User: What is the target, and where does the binder sit? These are the sequences.

Target: TQRCPPQCPGRCPATPPTCAPGVRAVLDGCSCCLVCARQRGESCSDLEPCDESSGLYCDRSADPSNQTGICTAV

Starting binder: SIHFFIIEGGRVRINERDMERVVRRLARRLRRHGASERDVRRLRRRIRRKKERFADYNEEALLRNDEDLQRVVDRAFIRHFRRMARQMINQ

Here is the predicted structure of the unmutated complex.
């Protein structure tokens, strides 16, 4: 479940962001900013989404608050 | 090609023509899978809201009118809207 505020929390730090080679820029879950997609094994959240085009999803099963997760292969 | 944002009077605006082209394509797909006109209106509203939000928070960058940035943004939005449509179909 996305929990987006009515307004984005601040200005985007960079547009476009500078991402490591092979890392694509994607919209965050609230469409505020372009962010570098999180890769396999990295932490994730609504504001820090996984690279879904690479078959990753944000596995939040270990977080009792269901807010953060780990990018996991589908 | 699709360009979701244009510059008009020193401000960033949504390219209404290109937005409607994308909405029309996705709406056809939704209707083929049994979606109601209420669902199509909801899709259109969500697409507009997301574009407006992004423009508000990225105006300075978009005003630079950088072709590479426009391409990255357009591709990111197309991916996002296709995912939204798939999710609506699969619910």

Expert: The target is the IGFBP N-terminal domain of human CCN family member 3. Its site combines cysteine-rich loops with strands bearing the hydrophobic L27 and L34, and includes the charged R24 and E52. The 91-residue minibinder meets it with helices 2 and 3. All structures and binding outcomes here are computed, and none has been measured. Each variant is made from, and compared with, the best design so far, called the template.

User: Is Y57Q with Q87R an improvement or a regression?

Expert: A predicted improvement, and it becomes the template. On helix 2, Q57 keeps tyrosine's packing against target C8 and C12 and adds a hydrogen bond to the G10 backbone. On helix 3, previously idle position 87 gains a salt bridge to target E52. Either replacement could be responsible.

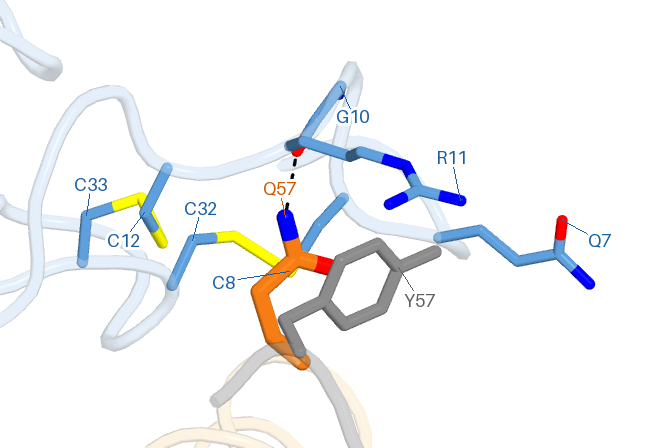
Y57Q near target C8, G10 and C12, with the old side chain gray, the new one orange and target residues blue. Each close-up shows one of several predicted models, with close polar atoms joined by dashes; the discussion ignores those that don't recur across predictions.

User: What's the binding verdict on K50S, L69F, V73A and F77I together?

Expert: No real change is predicted, so the template stays. S50 hydrogen-bonds to target S31, where lysine packed. F69 extends leucine's contacts with target T15 and P16 to A14 and L34, while I77 largely lets go of target L27. Position 73 only grazes target L34 either way. Gains and losses may cancel.

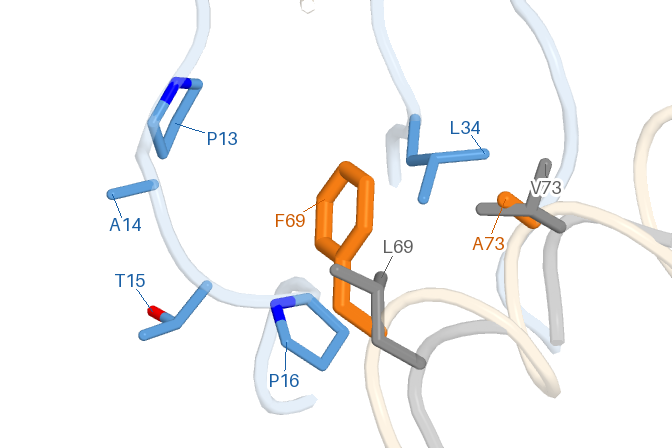
L69F and V73A beside target A14, T15, P16 and L34.

User: Does R79D make a tighter or a looser binder?

Expert: Neither; predicted affinity matches the template, which stays. Aspartate on helix 3 removes a positive charge near target R24, but gives up arginine's hydrogen bond to the target A25 backbone, plausibly an even trade.

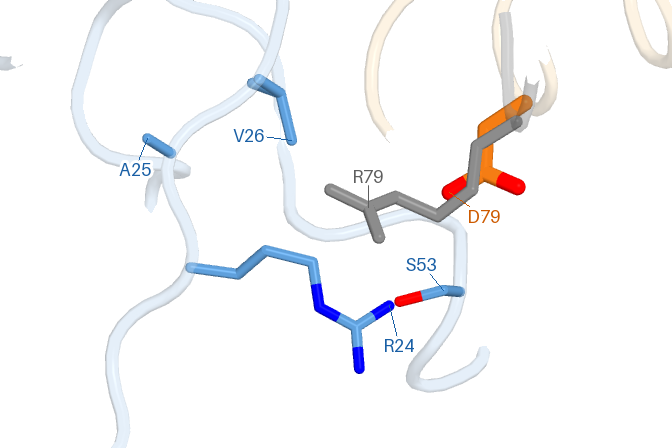
R79D with target R24, A25 and S53.

User: Assume K50S alone is introduced. Is binding predicted to drop?

Expert: Yes, sharply. Serine on helix 2 again swaps packing against target S31 for a hydrogen bond. Meanwhile binder R53 leaves target C8, and target T15 loses its hydrogen bond with binder N58 and its packing with binder A61. The shorter side chain may let the helix settle differently.

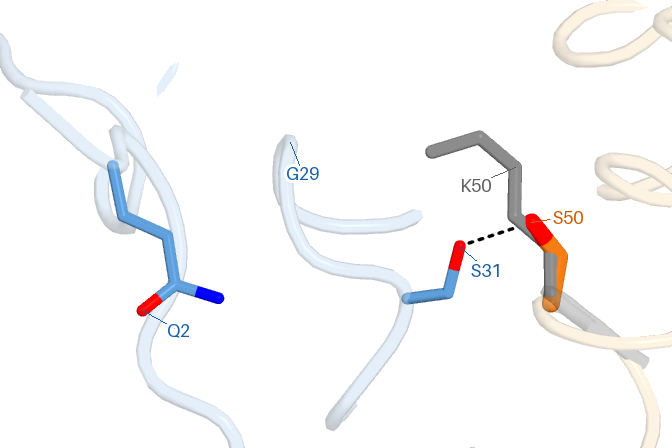
K50S near target G29 and S31.

User: Would K50S, D68E, V73A and R79D be worth keeping together?

Expert: Yes, predicted binding improves slightly, making this the template. S50 hydrogen-bonds to target S31, as does the binder's F54 backbone. D79 removes a like charge near target R24, although binder R75 moves against that residue. Neither E68 nor A73 makes steady contact. The contacts don't explain why K50S is tolerated here but costly alone.

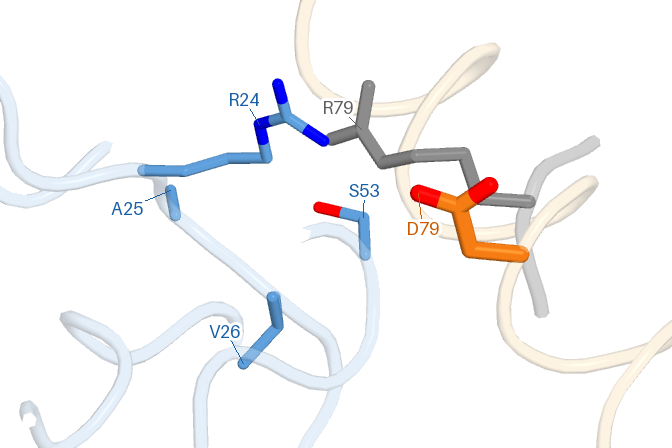
R79D beside target R24, V26 and S53.

User: Say what R75E does to the interaction.

Expert: It is predicted to loosen it. R75 on helix 3 rests against target R24 despite their like charges, whereas glutamate makes no lasting contact. The lost packing may matter, and an opposite charge does not guarantee a salt bridge.

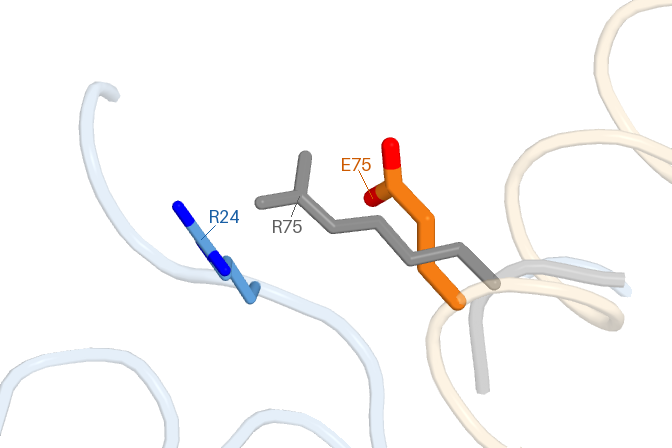
R75E and target R24.

User: Is R53W with L69N an improvement or a regression?

Expert: A large predicted regression. In the template, R53 hydrogen-bonds to the backbone of target P5, P6 and C30, and L69 lies against target T15 and P16. The variant cannot be placed reliably, so its contacts are unknown. Tryptophan lacks arginine's spread of hydrogen-bond donors and asparagine lacks leucine's hydrophobic surface, so either could hurt.

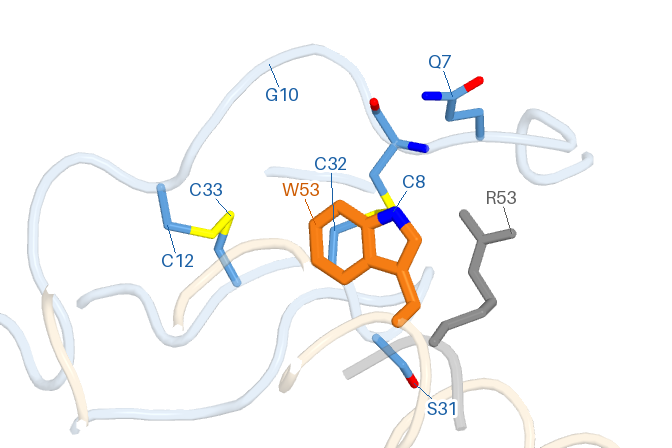
R53W with target Q7, C8 and S31.

User: What's the verdict on V72M?

Expert: Unfavorable: much weaker predicted binding. Valine on helix 3 sits against target L34, while the longer methionine reaches to P16 and P17 instead. Binder N58 also loses its hold on target T15, suggesting that the extra length disturbs the neighboring fit.

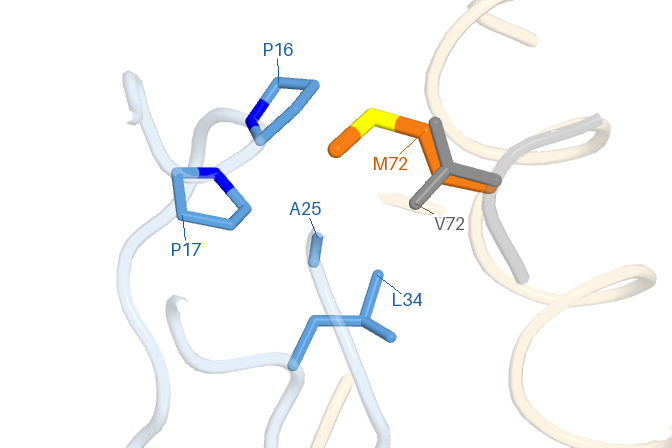
V72M among target P16, P17 and L34.

User: Is the N58V variant tighter or looser?

Expert: Far looser, by prediction. Asparagine on helix 2 hydrogen-bonds to target T15 and the C32 backbone. Valine touches target C12 and T15, but its side chain cannot form those bonds, which probably explains the loss.

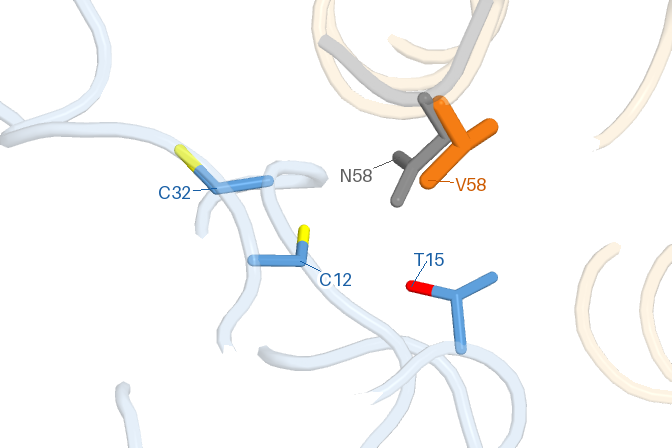
N58V with target C12, T15 and C32.

User: With Q57S, is binding predicted to drop?

Expert: No, it is predicted to stay level, and the template is unchanged. Serine still touches target C8 but gives up C12 and the G10 backbone bond. Those glutamine contacts therefore seem dispensable.

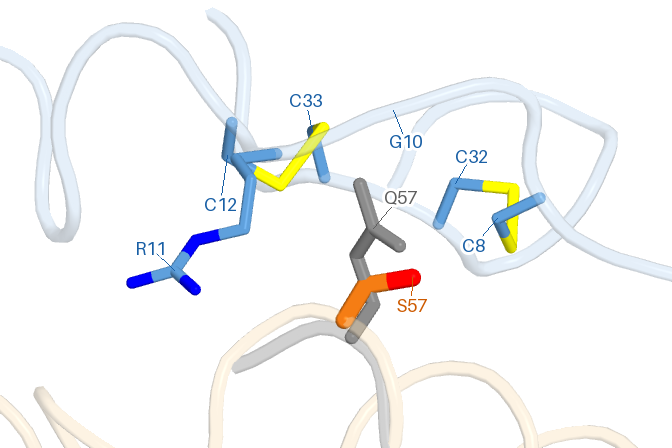
Q57S near target C8, G10 and C12.

User: Would A61L with D79R be worth keeping?

Expert: No, predicted binding declines steeply. Leucine on helix 2 touches target T15 as alanine did, but binder N58 loses its contacts there. R79 puts a positive charge back beside target R24. Crowding and repulsion are both plausible, and this variant cannot separate them.

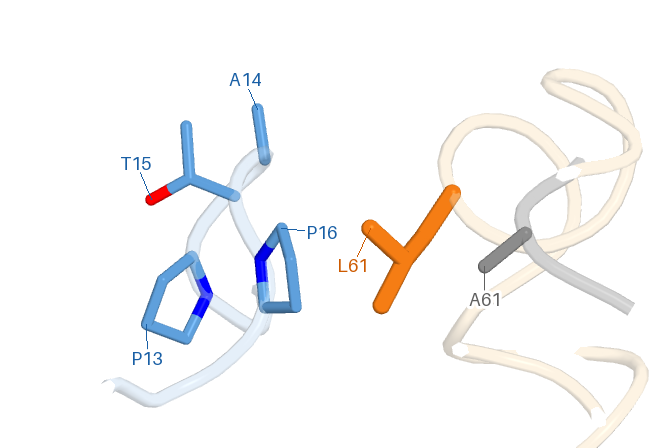
A61L beside target A14, T15 and P16.

User: What do F54I and L69Y do to the interaction?

Expert: They loosen it greatly in the predictions. F54 on helix 2 spans target L27, C33 and L34; isoleucine reaches only L27 and S31, and the backbone bond to S31 disappears. Y69 trades target T15 for L34, and binder N58 also disengages from T15. Losing the broad ring at 54 may matter, but so may the bulk at 69.

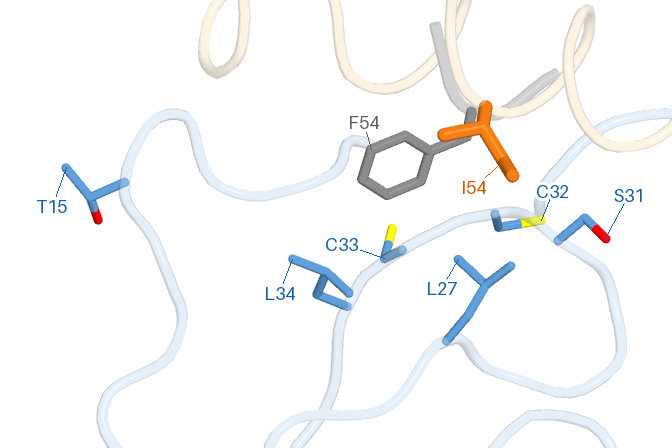
F54I with target L27, S31, C33 and L34.

User: Are Q57V, L69I, R75Q and H80M together an improvement or a regression?

Expert: Probably a regression, though the prediction is uncertain. V57 retains only target C8, I69 only target P16, and Q75 leaves target R24. M80 stays against target L27 but lacks histidine's hydrogen bond to S31. These small losses may add up.

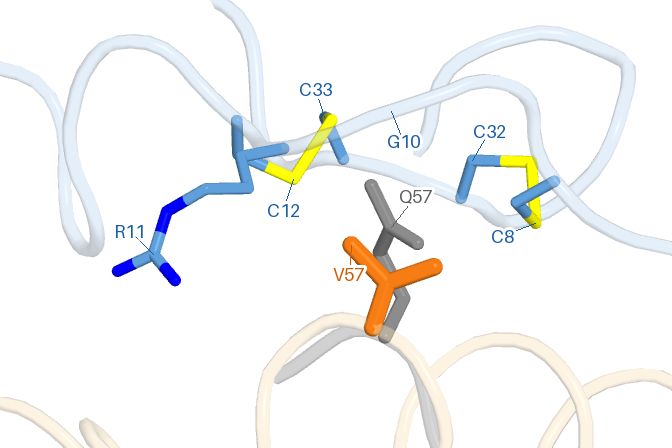
Q57V near target C8, G10 and C12.

User: What's the binding verdict on I6R with Q57Y?

Expert: Unfavorable: weaker binding is predicted. Position 6, on the binder's first strand, has no steady target contact before or after. Tyrosine covers more of the target than glutamine and hydrogen-bonds to its P9, G10 and R11 backbone. These richer contacts don't explain the decline; I6R might disturb the binder's own fold.

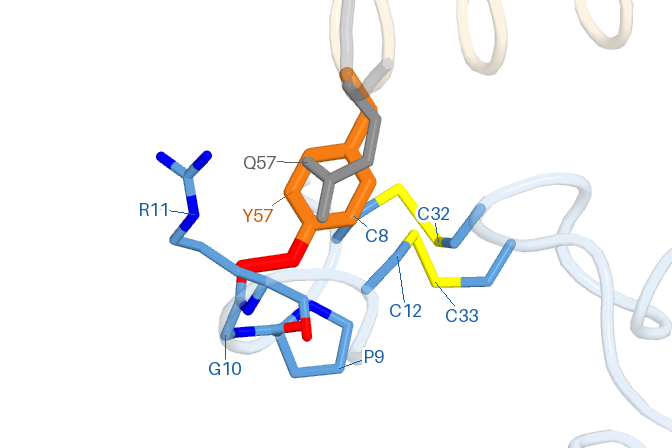
Q57Y among target C8, P9, G10, R11 and C12.

User: Is a variant with S50K, R75E, F77L and R83N tighter or looser?

Expert: Slightly looser, as modelled. K50 keeps a hydrogen bond to target S31 and adds packing, but E75 leaves target R24 and L77 only brushes target L27. N83 exchanges a salt bridge with target E52 for a hydrogen bond to target S53. No single replacement can be blamed.

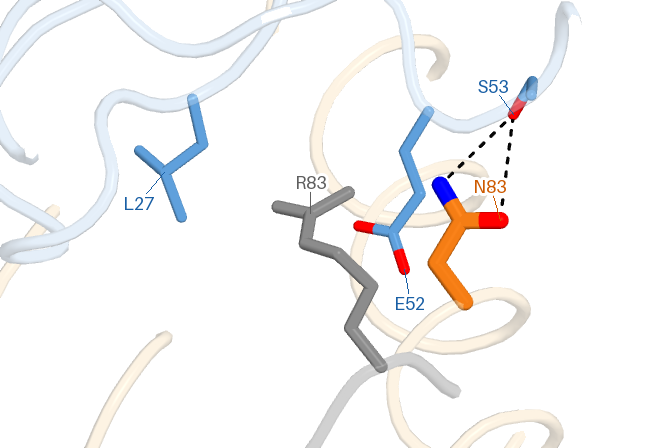
R83N with target L27, E52 and S53.

User: Assume R83N alone is introduced. Is binding predicted to drop?

Expert: No, it's predicted to rise, and this becomes the template. Asparagine on helix 3 loses the salt bridge but still rests against target E52 and hydrogen-bonds to target S53. With binder R87 available to pair with E52, a compact neutral group may fit better than another arginine. The other replacements apparently mask this benefit in the previous variant.

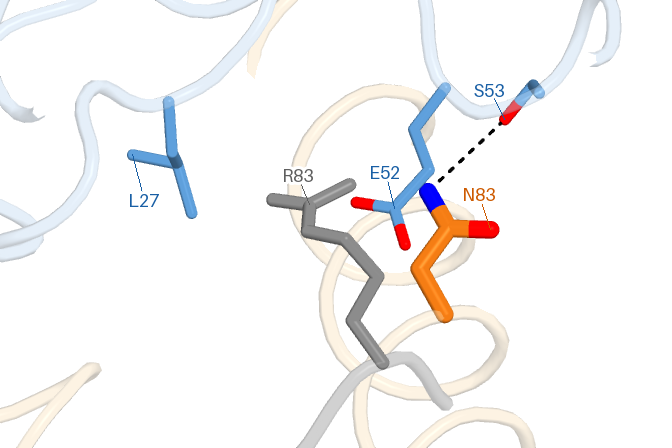
R83N beside target E52 and S53.

User: Would L69F be worth keeping?

Expert: No, computed binding declines. The ring on helix 3 keeps target P16 but shifts from T15 to L34, and binder N58 loses its hydrogen bond to T15. Leucine seems to suit this loop better in this template.

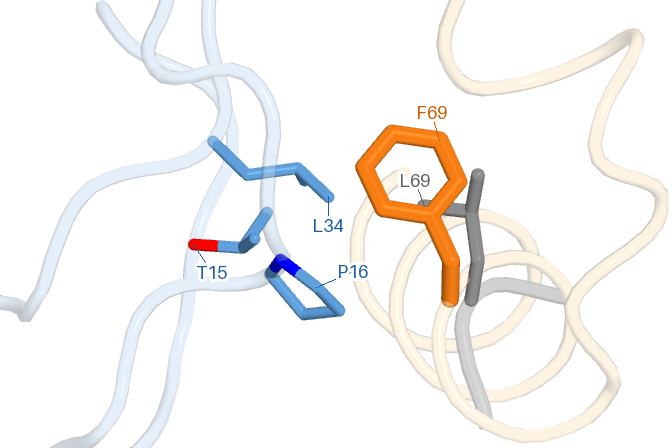
L69F with target T15, P16 and L34.

User: Say what Q57E does to the interaction.

Expert: Nothing notable; it is predicted to hold, and the template stays. Glutamate keeps glutamine's contacts and adds a hydrogen bond to the target R11 backbone. Binder N58 loses its bond to target T15, perhaps offsetting that gain.

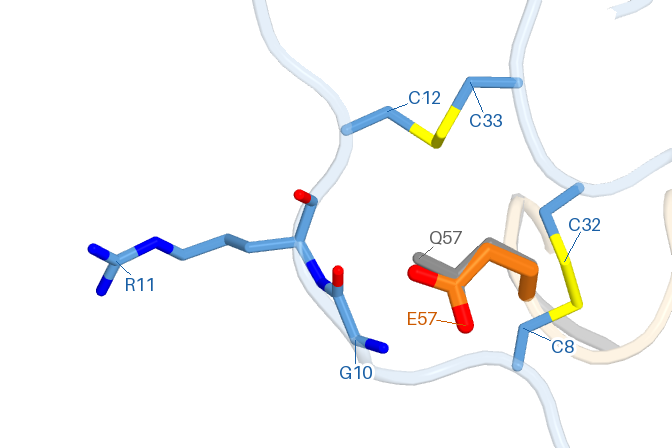
Q57E near target C8, G10, R11 and C12.

User: Which design is best overall?

Expert: The template carrying K50S, Y57Q, D68E, V73A, R79D, R83N and Q87R. It is predicted to bind far better than the start, with a confidently modelled interface.

Final binder: SIHFFIIEGGRVRINERDMERVVRRLARRLRRHGASERDVRRLRRRIRRSKERFADQNEEALLRNDEELQRVADRAFIDHFRNMARRMINQ

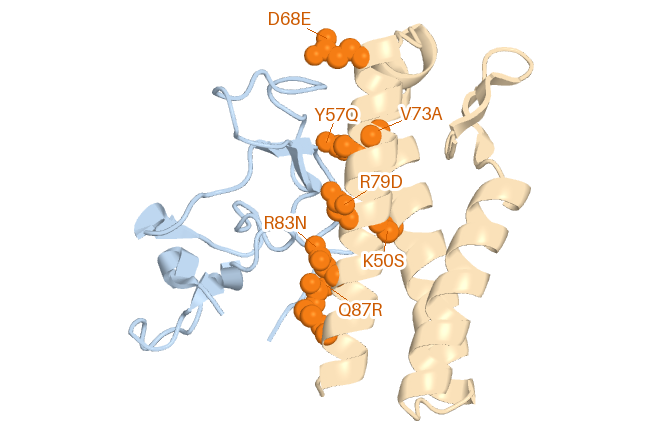
The final complex, with the target pale blue, the binder pale orange and side chains that differ from the start as orange spheres.

User: What does this target want from a binder?

Expert: On helix 2, the predictions favor hydrogen bonds to the target's loops: arginine at 53 for the backbone of target P5, P6 and C30, and especially asparagine at 58 for target T15 and C32. The best design also has an aromatic F54 over target L27, C33 and L34 and a small A61, though neither is varied alone. Position 57 accepts glutamine, serine or glutamate.

On helix 3, they favor modest hydrophobic side chains, L69 and V72, around target P16, with binder F77 and H80 covering target L27. The polar edge suits asparagine at 83 for target S53. In the final model, binder R87 pairs with target E52 and binder D79 with target R24, although R79D alone is neutral.

The predictions argue against valine at 58, methionine at 72, glutamate at 75, and either L69F or K50S alone. Many weaker variants lose the bond between binder N58 and target T15, but so do some level ones, so its loss is only a warning sign. Extra contacts alone do not ensure better predicted binding, and a replacement's value can depend on those that accompany it.